Interviewer: The target is a RecX first three-helical domain-containing protein from a Bacillota bacterium, possibly just one domain of it.

Its sequence is: MTAHSGLSNAVDEAVKLLSRKAYSEKNLADKLVTVGFDRTEVAECLHSLRNWHYINDREFAINRIKQLQTRLKSRAYTRLDLENLGLPKDLAGELLNTLYPEEQELRIAQQLLQKKANSQVNLRKMWAFLVRAGFSENTVHHCFPGIDPT

The starting nanobody is: QVQLVESGGGLVQTGGSLRLSCAASGRTSSVPWMGWFRQAPGKEREFVSSISWTIDLTFYANSVKGRFTISRDNAKNTVYLQMNSLKAEDTAVYYCAALNSPLQTVNRPEDYDYWGQGTQVTVSS

The predicted pose of the binder on its target:
């Protein structure tokens, strides 16, 4: 019954990993493959962990969005971060619409601009900083009306 | 065409406080940035503070940071400068100014398109 022995070892390793930090389902799966478990063992392990509520991509994503907002990251940056962590695009989109609406992005942009504010920095450079940080055109235009977005 | 009128200047002792007002009228939607400058006798006009009409973003000269606070009331088209802990070196004519181009720094007087008449602030020791 080596398949059952392999699944038990995969769950034990996954629990160890989860005791150290939070993982998305994809990142946990990738880590288990890297340490040597085959994809069938990993799939069964993730199914069990999900049913036991040891992993939850929704809760993971909610916490990640809030963390990135505290770090004043744009909505676009946050969307790409969730995608890179393996979150389904529809889940990421739903959560961003709820937790990161346009009004919240404007508040984040204002906080970031005030943190960077310096009378020696010109407004064009502050505009460019917001653009490079990935803030939406609507947010950038609200902060700096009259600057050509292109 | 924007008109700017300052008020609130006067004589005050060191350590005292004053509040300046700048009432804006005309095509104020064309000037998203307002600033305060000052000019002491024999000196060039220098930047004090600026504020955006559209967002919560302010700038201060290092010499006034922590003592002066700029604010706005969009319903009254008015910008304020609360000056606390005044020092003799704050003695100057204070000017309100408006900037229509967001491509410029906030601290260069030559970039501002519209100016008020000025209000005298005198800090006596």
């Amino acid at each position: 019954m080596t398949a059952h022995s392999g699944l038990s070892n995969a769950v034990d390793e996954a629990v160890k990993l989860l005791s150290r930090k939070a993982y998305s389902e994809k990142n946990l799966a990738d880590k288990l493959v890297t340490v040597g478990f085959d994809r069938t063992e990993v799939a069964e392990c993730l199914h069990s962990l999900r049913n036991w509520h040891y992993i939850n991509d929704r809760e993971f994503a909610i916490n990640r969005i809030k963390q990135l907002q505290t770090r004043l990251k744009s909505r676009a940056y946050t969307r790409l971060d969730l995608e890179n962590l393996g979150l389904p695009k529809d889940l990421a989109g739903e959560l961003l619409n709820t937790l990161y609406p346009e009004e919240q992005e404007l508040r984040i942009a204002q906080q970031l601009l005030q943190k960077k504010a310096n009378s020696q920095v010109n407004l064009r450079k502050m505009w460019a900083f917001l653009v490079r940080a990935g803030f939406s055109e609507n947010t950038v235009h609200h902060c700096f009306p009259g600057i050509d977005p292109t | 065409q924007v008109q700017l009128v300052e008020s609130g200047g006067g004589l005050v002792q060191t350590g005292g406080s004053l509040r300046l007002s700048c009432a804006a009228s005309g095509r104020t939607s064309s000037v998203p940035w307002m600033g305060w400058f000052r000019q002491a006798p024999g000196k060039e006009r220098e930047f004090v503070s600026s504020i955006s009409w559209t967002i919560d973003l302010t700038f201060y000269a290092n010499s006034v940071k922590g003592r002066f606070t700029i604010s706005r009331d969009n319903a009254k088209n008015t910008v304020y400068l609360q000056m606390n802990s005044l020092k003799a070196e704050d003695t100057a004519v204070y000017y309100c100014a408006a900037l229509n181009s967001p491509l410029q720094t906030v601290n260069r007087p030559e970039d501002y398109d519209y100016w008020g008449q000025g209000t005298q602030v005198t800090v006596s020791s």

How does it sit?

Designer: All the structures and binding outcomes here are computed, not measured. Numbering is sequential along each chain, and residues we discuss from 110 upward belong to the target.

The nanobody's CDR2 lies against helical residues, including Gln110, Leu113, Gln114 and His142, and reaches the loop at Ala117. CDR3 follows that loop from Ser119 to Leu123 and also touches Arg124 and Ile147. In CDR1, Pro32 meets the target's Pro145 and Trp33 meets Leu123, while framework Phe47 rests on Ser119.

Interviewer: If the first candidate makes the mutation W33L in CDR1, would you predict a stronger or weaker binder?

Designer: Stronger, so it becomes the current lead. Leucine keeps tryptophan's contact with the target's Leu123. Nearby, the binder's Pro32 now reaches Leu123 and Thr54 reaches Pro145, though contacts with His142, Gly146 and Ile147 are lost. The smaller hydrophobic side chain may let the loops settle differently.

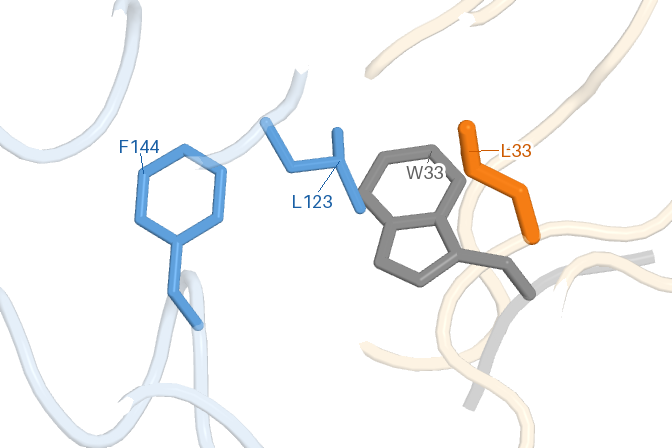
W33L is shown with the old side chain in gray, the new one in orange, and the target's Leu123 and Phe144 in blue. These views use one predicted model apiece and draw its polar contacts as dashes; the discussion ignores those that don't recur across predictions.

Interviewer: Tell me plainly whether F59P in CDR2, with P102L in CDR3, helps or harms predicted binding.

Designer: It harms it badly, and no reliable pose emerges. In the current lead, Phe59 covers the target's Ala117 to Ser119 and Met126, while Pro102 touches Ile147 and forms a backbone hydrogen bond with Arg124. Moving prolines could reshape both loops, but either mutation might be responsible.

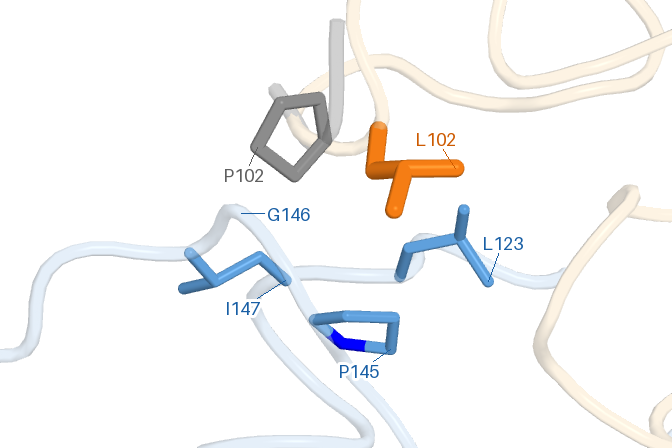
P102L is shown near the target's Leu123, Pro145, Gly146 and Ile147.

Interviewer: How does a candidate with L57F in CDR2 and L103I in CDR3 stack up against the current lead?

Designer: Far behind in predicted binding. Phe57 keeps leucine's contacts with the target's Leu113, Gln114 and Met126, and adds Ala117 and Phe144. Ile103 still touches Arg124 and gains a backbone hydrogen bond to Asn122. These added contacts don't explain the drop.

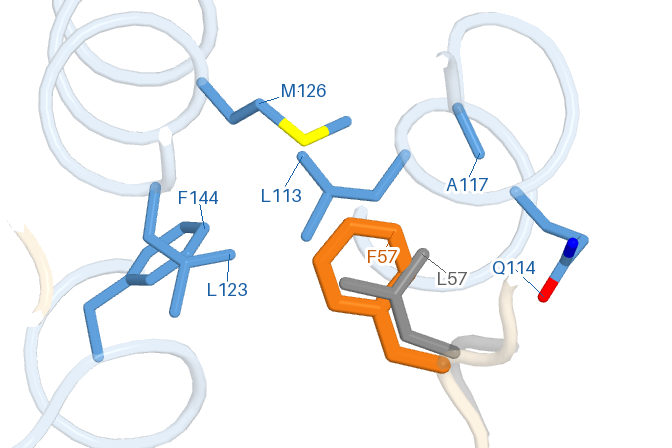
L57F is shown among the target's Leu113, Gln114, Ala117, Met126 and Phe144.

Interviewer: With L57V alone, would you expect a stronger or weaker binder?

Designer: Weaker. Valine retains the target's Leu113 but loses Gln114 and Met126, and the neighboring Asp56 loses its backbone hydrogen bond to Gln110. Valine is probably too short to span this patch.

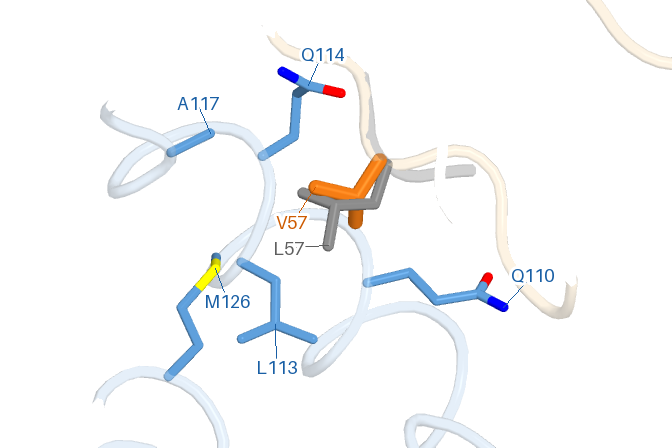
L57V is shown with the target's Gln110, Leu113, Gln114 and Met126.

Interviewer: Does N107W, in CDR3, help or harm binding in the prediction?

Designer: It harms it greatly. Tryptophan still touches the target's Ser119 and Gln120, but its side chain now makes the hydrogen bond to Ser119 that was backbone to backbone. The binder's Val106 also loses its backbone bond with Val121, and Phe59 and Thr105 lose packing. The large ring seems to disturb the pairing between the loops.

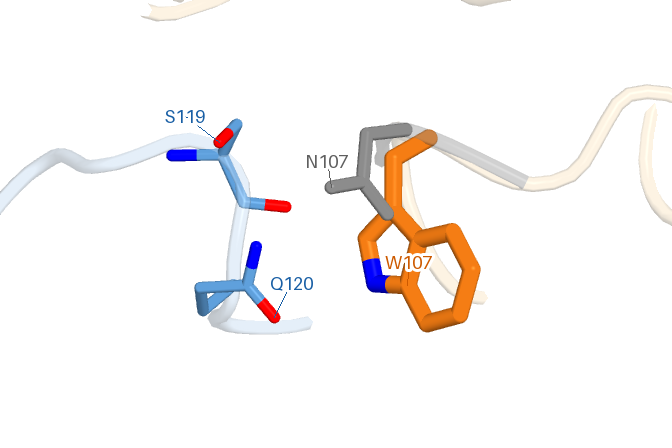
N107W is shown beside the target's Ser119 and Gln120.

Interviewer: Where does L103I by itself stand against the current lead on predicted binding?

Designer: Roughly level, so it isn't adopted. Isoleucine keeps the contact with the target's Arg124 and adds the backbone bond to Asn122, to no clear benefit. That points to L57F as the likely problem in the earlier pair.

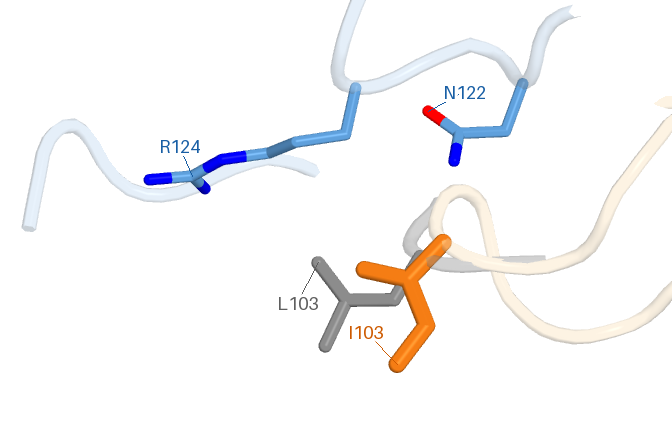
L103I is shown with the target's Asn122 and Arg124.

Interviewer: If L57Y and N107Q are made together, is the predicted binder stronger or weaker?

Designer: Much weaker, with no dependable pose. Tyrosine puts a large ring with a polar tip where leucine fits against the target's Leu113 and Met126. Glutamine lengthens the side chain beside Ser119 and Gln120. Either could spoil the fit.

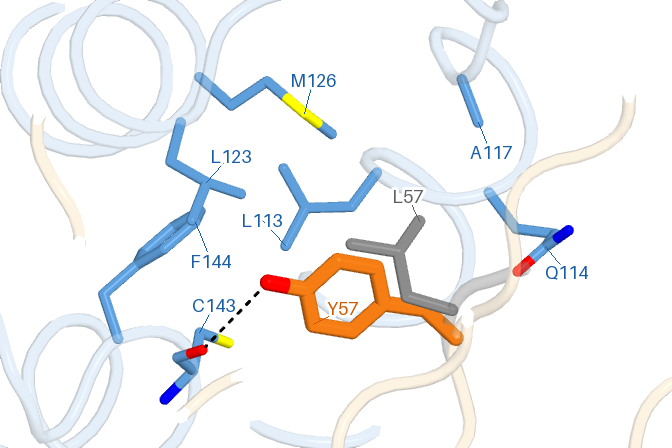
L57Y is shown near the target's Leu113, Gln114, Met126 and Phe144.

Interviewer: Does P32F in CDR1, combined with L103D, help or harm predicted binding?

Designer: It helps, and both mutations join the current lead. Proline touches only the target's Leu123, whereas phenylalanine also reaches the nonpolar Phe144 and Pro145. Asp103 stays against Arg124 and forms a salt bridge, which leucine cannot do. The binder's Gln104 gains a backbone bond with Leu123, while Thr54 loses Pro145. Both mutations make chemical sense, but I can't divide the credit.

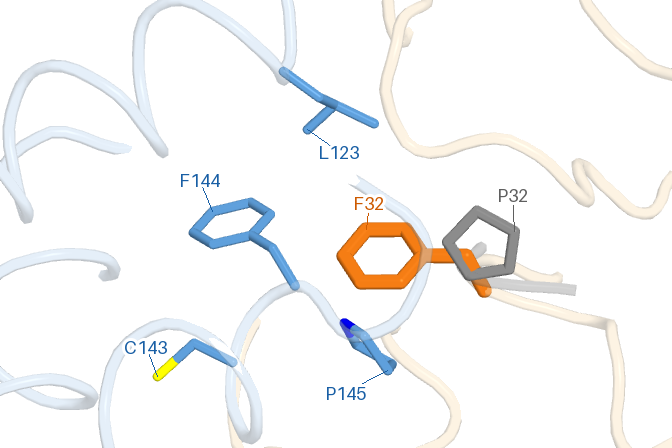
P32F is shown with the target's Leu123, Cys143, Phe144 and Pro145.

Interviewer: How does T58I in CDR2, with V106S in CDR3, compare with that lead?

Designer: It is predicted to fall far behind, and its placement is uncertain. Thr58 hydrogen-bonds to the target's Gln114 through both backbone and side chain, and isoleucine lacks the hydroxyl. Val106 lies against Ser119 and Leu123, where serine offers less nonpolar surface. Either loss could matter.

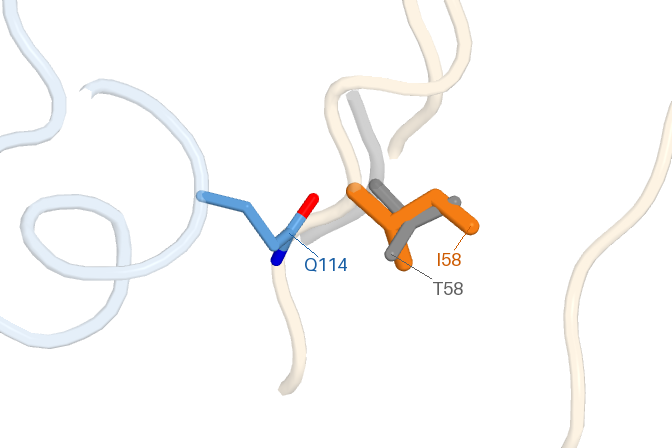
T58I is shown beside the target's Gln114.

Interviewer: Would T105I and V106I, both in CDR3, give a stronger or weaker binder?

Designer: Stronger, by prediction, and both are carried forward. Ile105 keeps threonine's contact with the target's Gln120 and adds Val121. Ile106 keeps Ser119 and Leu123, adds Val121 and Asn122, and pairs its backbone with Val121.

Elsewhere, the binder's Thr54 regains Pro145, Leu57 regains Met126, and Pro102 takes over from Gln104 in bonding to Leu123's backbone. Phe32 loses Phe144, and Asp56 loses its bond to Gln110. Together, the isoleucines probably cover the target loop more fully.

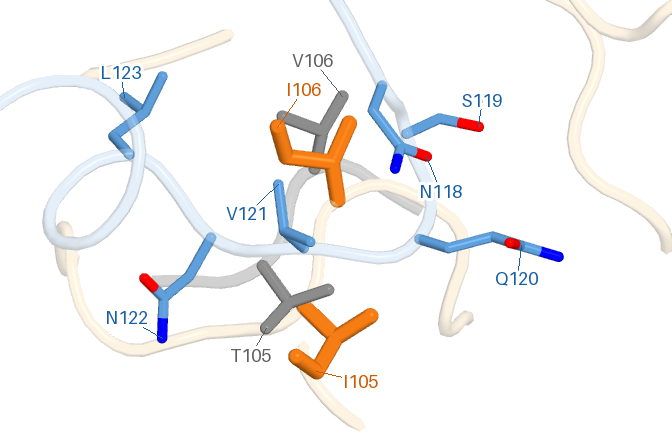
V106I and T105I are shown along the target's loop from Asn118 to Leu123.

Interviewer: Tell me whether L33P with N107T is expected to help or harm binding.

Designer: It harms it severely. Pro33 still touches the target's Leu123, but Thr107 loses Gln120 and trades the backbone pairing with Ser119 for a side-chain bond. The binder's Phe47 and Phe59 also leave Ser119, and Phe32 leaves Ile147. This resembles N107W, although the proline may contribute.

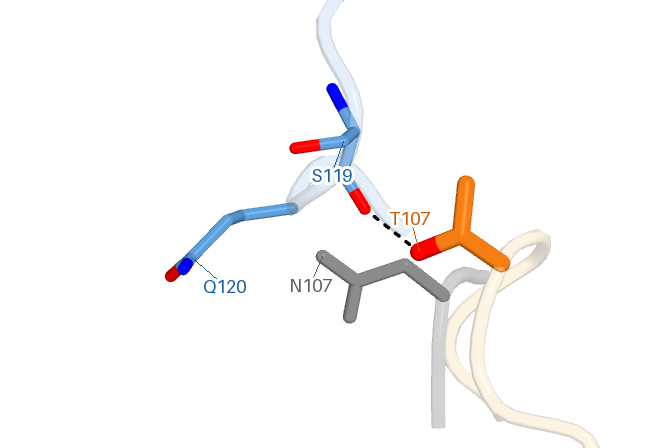
N107T is shown with the target's Ser119 and Gln120.

Interviewer: How do D56N and L57P, in CDR2, stack up against the current lead?

Designer: Far behind in the prediction, without a convincing pose. Asp56 only grazes the target's Gln110 and Gln114, while Leu57 sits against Leu113, Gln114 and Met126. Proline would shorten that reach and constrain the backbone, so I suspect it more, though the lost charge could also count.

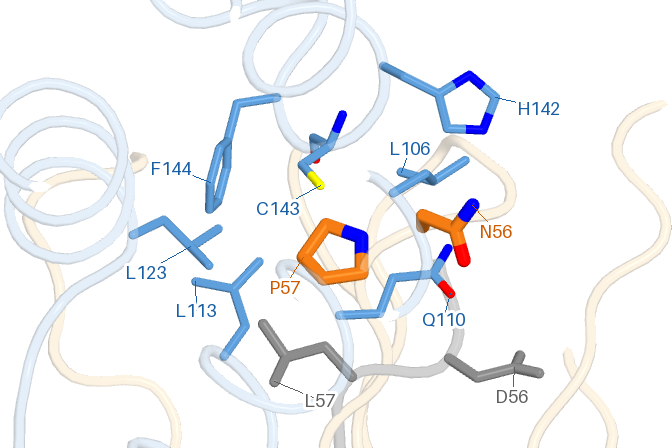
L57P and D56N are shown near the target's Gln110, Leu113, His142 and Cys143.

Interviewer: With F32L and L33F in CDR1, would you predict a stronger or weaker binder?

Designer: Weaker. In the current lead, Phe32 touches the target's Leu123, Gly146 and Ile147, but leucine keeps only Leu123. Phe33 simply touches Leu123, as leucine does. New hydrogen bonds form to Gln110 and Ser119, but the binder's Thr58 loses a bond to Gln114, and packing on Arg124 and Val121 recedes. The ring appears more useful at 32 than at 33.

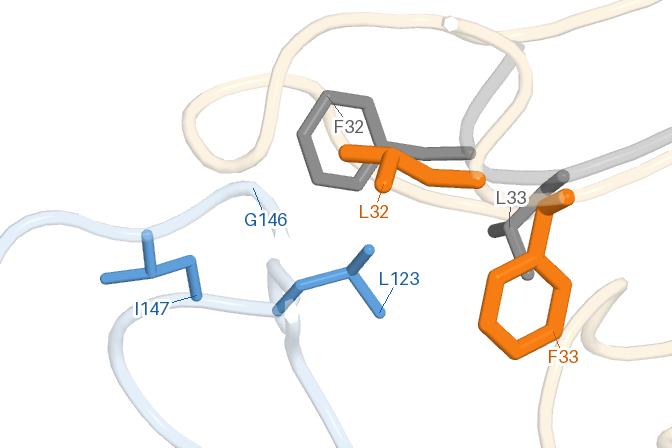
F32L and L33F are shown with the target's Leu123, Gly146 and Ile147.

Interviewer: Does L57S together with I106N help or harm predicted binding?

Designer: It harms it heavily, leaving no trustworthy pose. Both mutations put polar groups where the current lead has hydrophobic packing, with Leu57 on the target's Leu113 and Met126, and Ile106 on Val121 and Leu123. Burying polar groups there is probably costly, though I can't separate their effects.

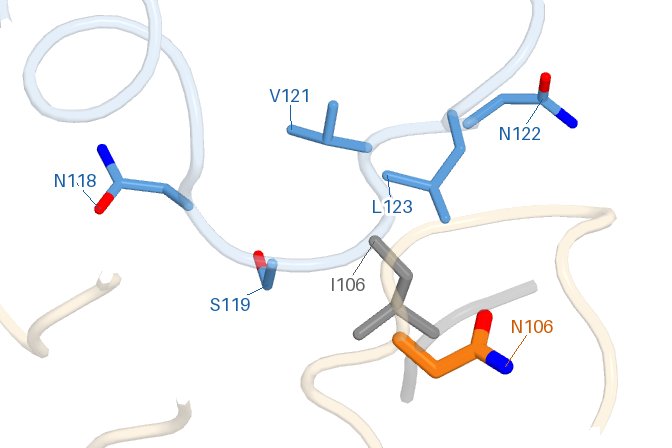
I106N is shown beside the target's Ser119, Val121, Asn122 and Leu123.

Interviewer: Where does P102I, in CDR3, rank against the current lead?

Designer: Behind it on predicted binding. Isoleucine keeps the target's Ile147, adds packing on Leu123 and Arg124, and retains the backbone bond with Arg124, but loses the one with Leu123. The binder's Asp103 loses its bond to Asn122, and Phe32 and Phe59 shed contacts, although Asp56 regains Gln110. Proline may hold CDR3 in a shape suited to backbone pairing.

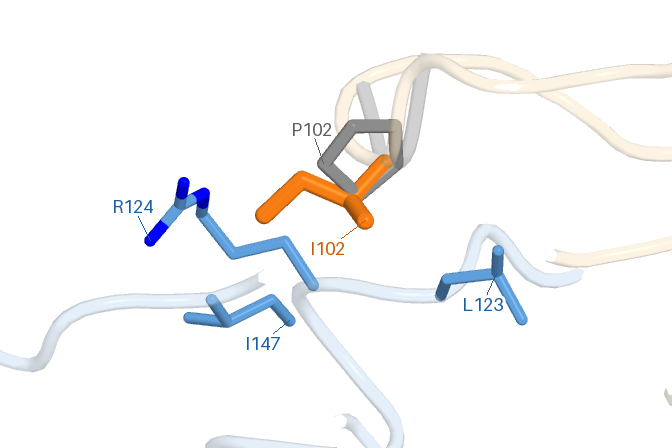
P102I is shown with the target's Leu123, Arg124 and Ile147.

Interviewer: If F59M and N107Y are made, is the modelled binder stronger or weaker?

Designer: Weaker. Met59 touches the same target residues as phenylalanine, and Tyr107 preserves asparagine's contacts, including the backbone pairing with Ser119. The visible losses are indirect, as the binder's Leu57 leaves Met126 and Ile106 stops packing on Val121. The fit may be looser, but the contacts don't identify the cause.

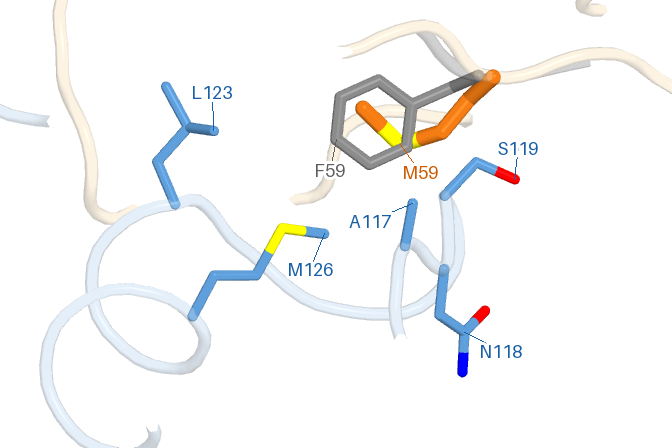
F59M is shown against the target's Ala117, Asn118, Ser119 and Met126.

Interviewer: Does T54V in CDR2, with I106W, help or harm binding as predicted?

Designer: It harms it greatly. Valine lacks the hydroxyl with which Thr54 bonds to the backbone of the target's Cys143, and it only brushes His142 and Pro145. Trp106 merely skims the loop that isoleucine packs and pairs with, perhaps because it is too bulky. The binder's Phe47 and Phe59 lose contacts there too, while Asp56 regains Gln110. Either mutation could be responsible.

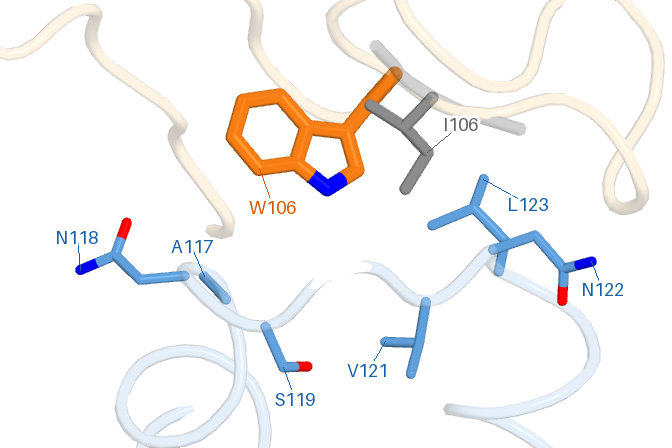
I106W is shown near the target's loop from Ala117 to Leu123.

Interviewer: Which design comes out best overall?

Designer: The one carrying P32F, W33L, L103D, T105I and V106I. It is predicted to bind far better than the start, with moderate confidence in the modelled interface.

Its sequence is: QVQLVESGGGLVQTGGSLRLSCAASGRTSSVFLMGWFRQAPGKEREFVSSISWTIDLTFYANSVKGRFTISRDNAKNTVYLQMNSLKAEDTAVYYCAALNSPDQIINRPEDYDYWGQGTQVTVSS

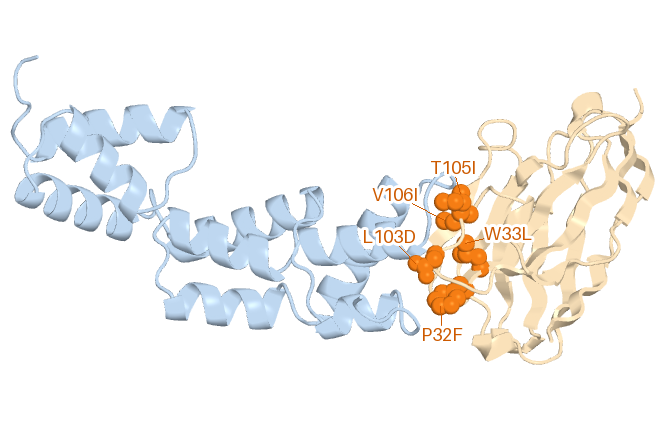
The whole final complex is shown with the target in pale blue, the binder in pale orange, and side chains that differ from the start as orange spheres.

Interviewer: So what does this target want from a binder?

Designer: The predictions favor hydrophobic cover around the target's Leu123, with an aromatic ring at binder position 32, leucine at 33, and isoleucines at 105 and 106 along the adjoining loop. They favor a CDR3 whose backbone pairs with that stretch, apparently supported by Pro102 and Asn107, and an acidic residue at 103 facing Arg124.

In CDR2, Leu57 beats every replacement tried and seems the right size for the target's Leu113 and Met126. The favored design also keeps Phe59 on the loop and the hydroxyls of Thr54 and Thr58 bonded to Cys143 and Gln114. Many of these preferences rest on paired mutations, so they are tentative.

The predictions argue against shorter, aromatic or polar residues at 57, polar or very bulky ones at 106, tryptophan at 107, and adding or removing prolines in CDR2 and CDR3. Extra contacts alone don't ensure better predicted binding, especially when they cost backbone hydrogen bonds.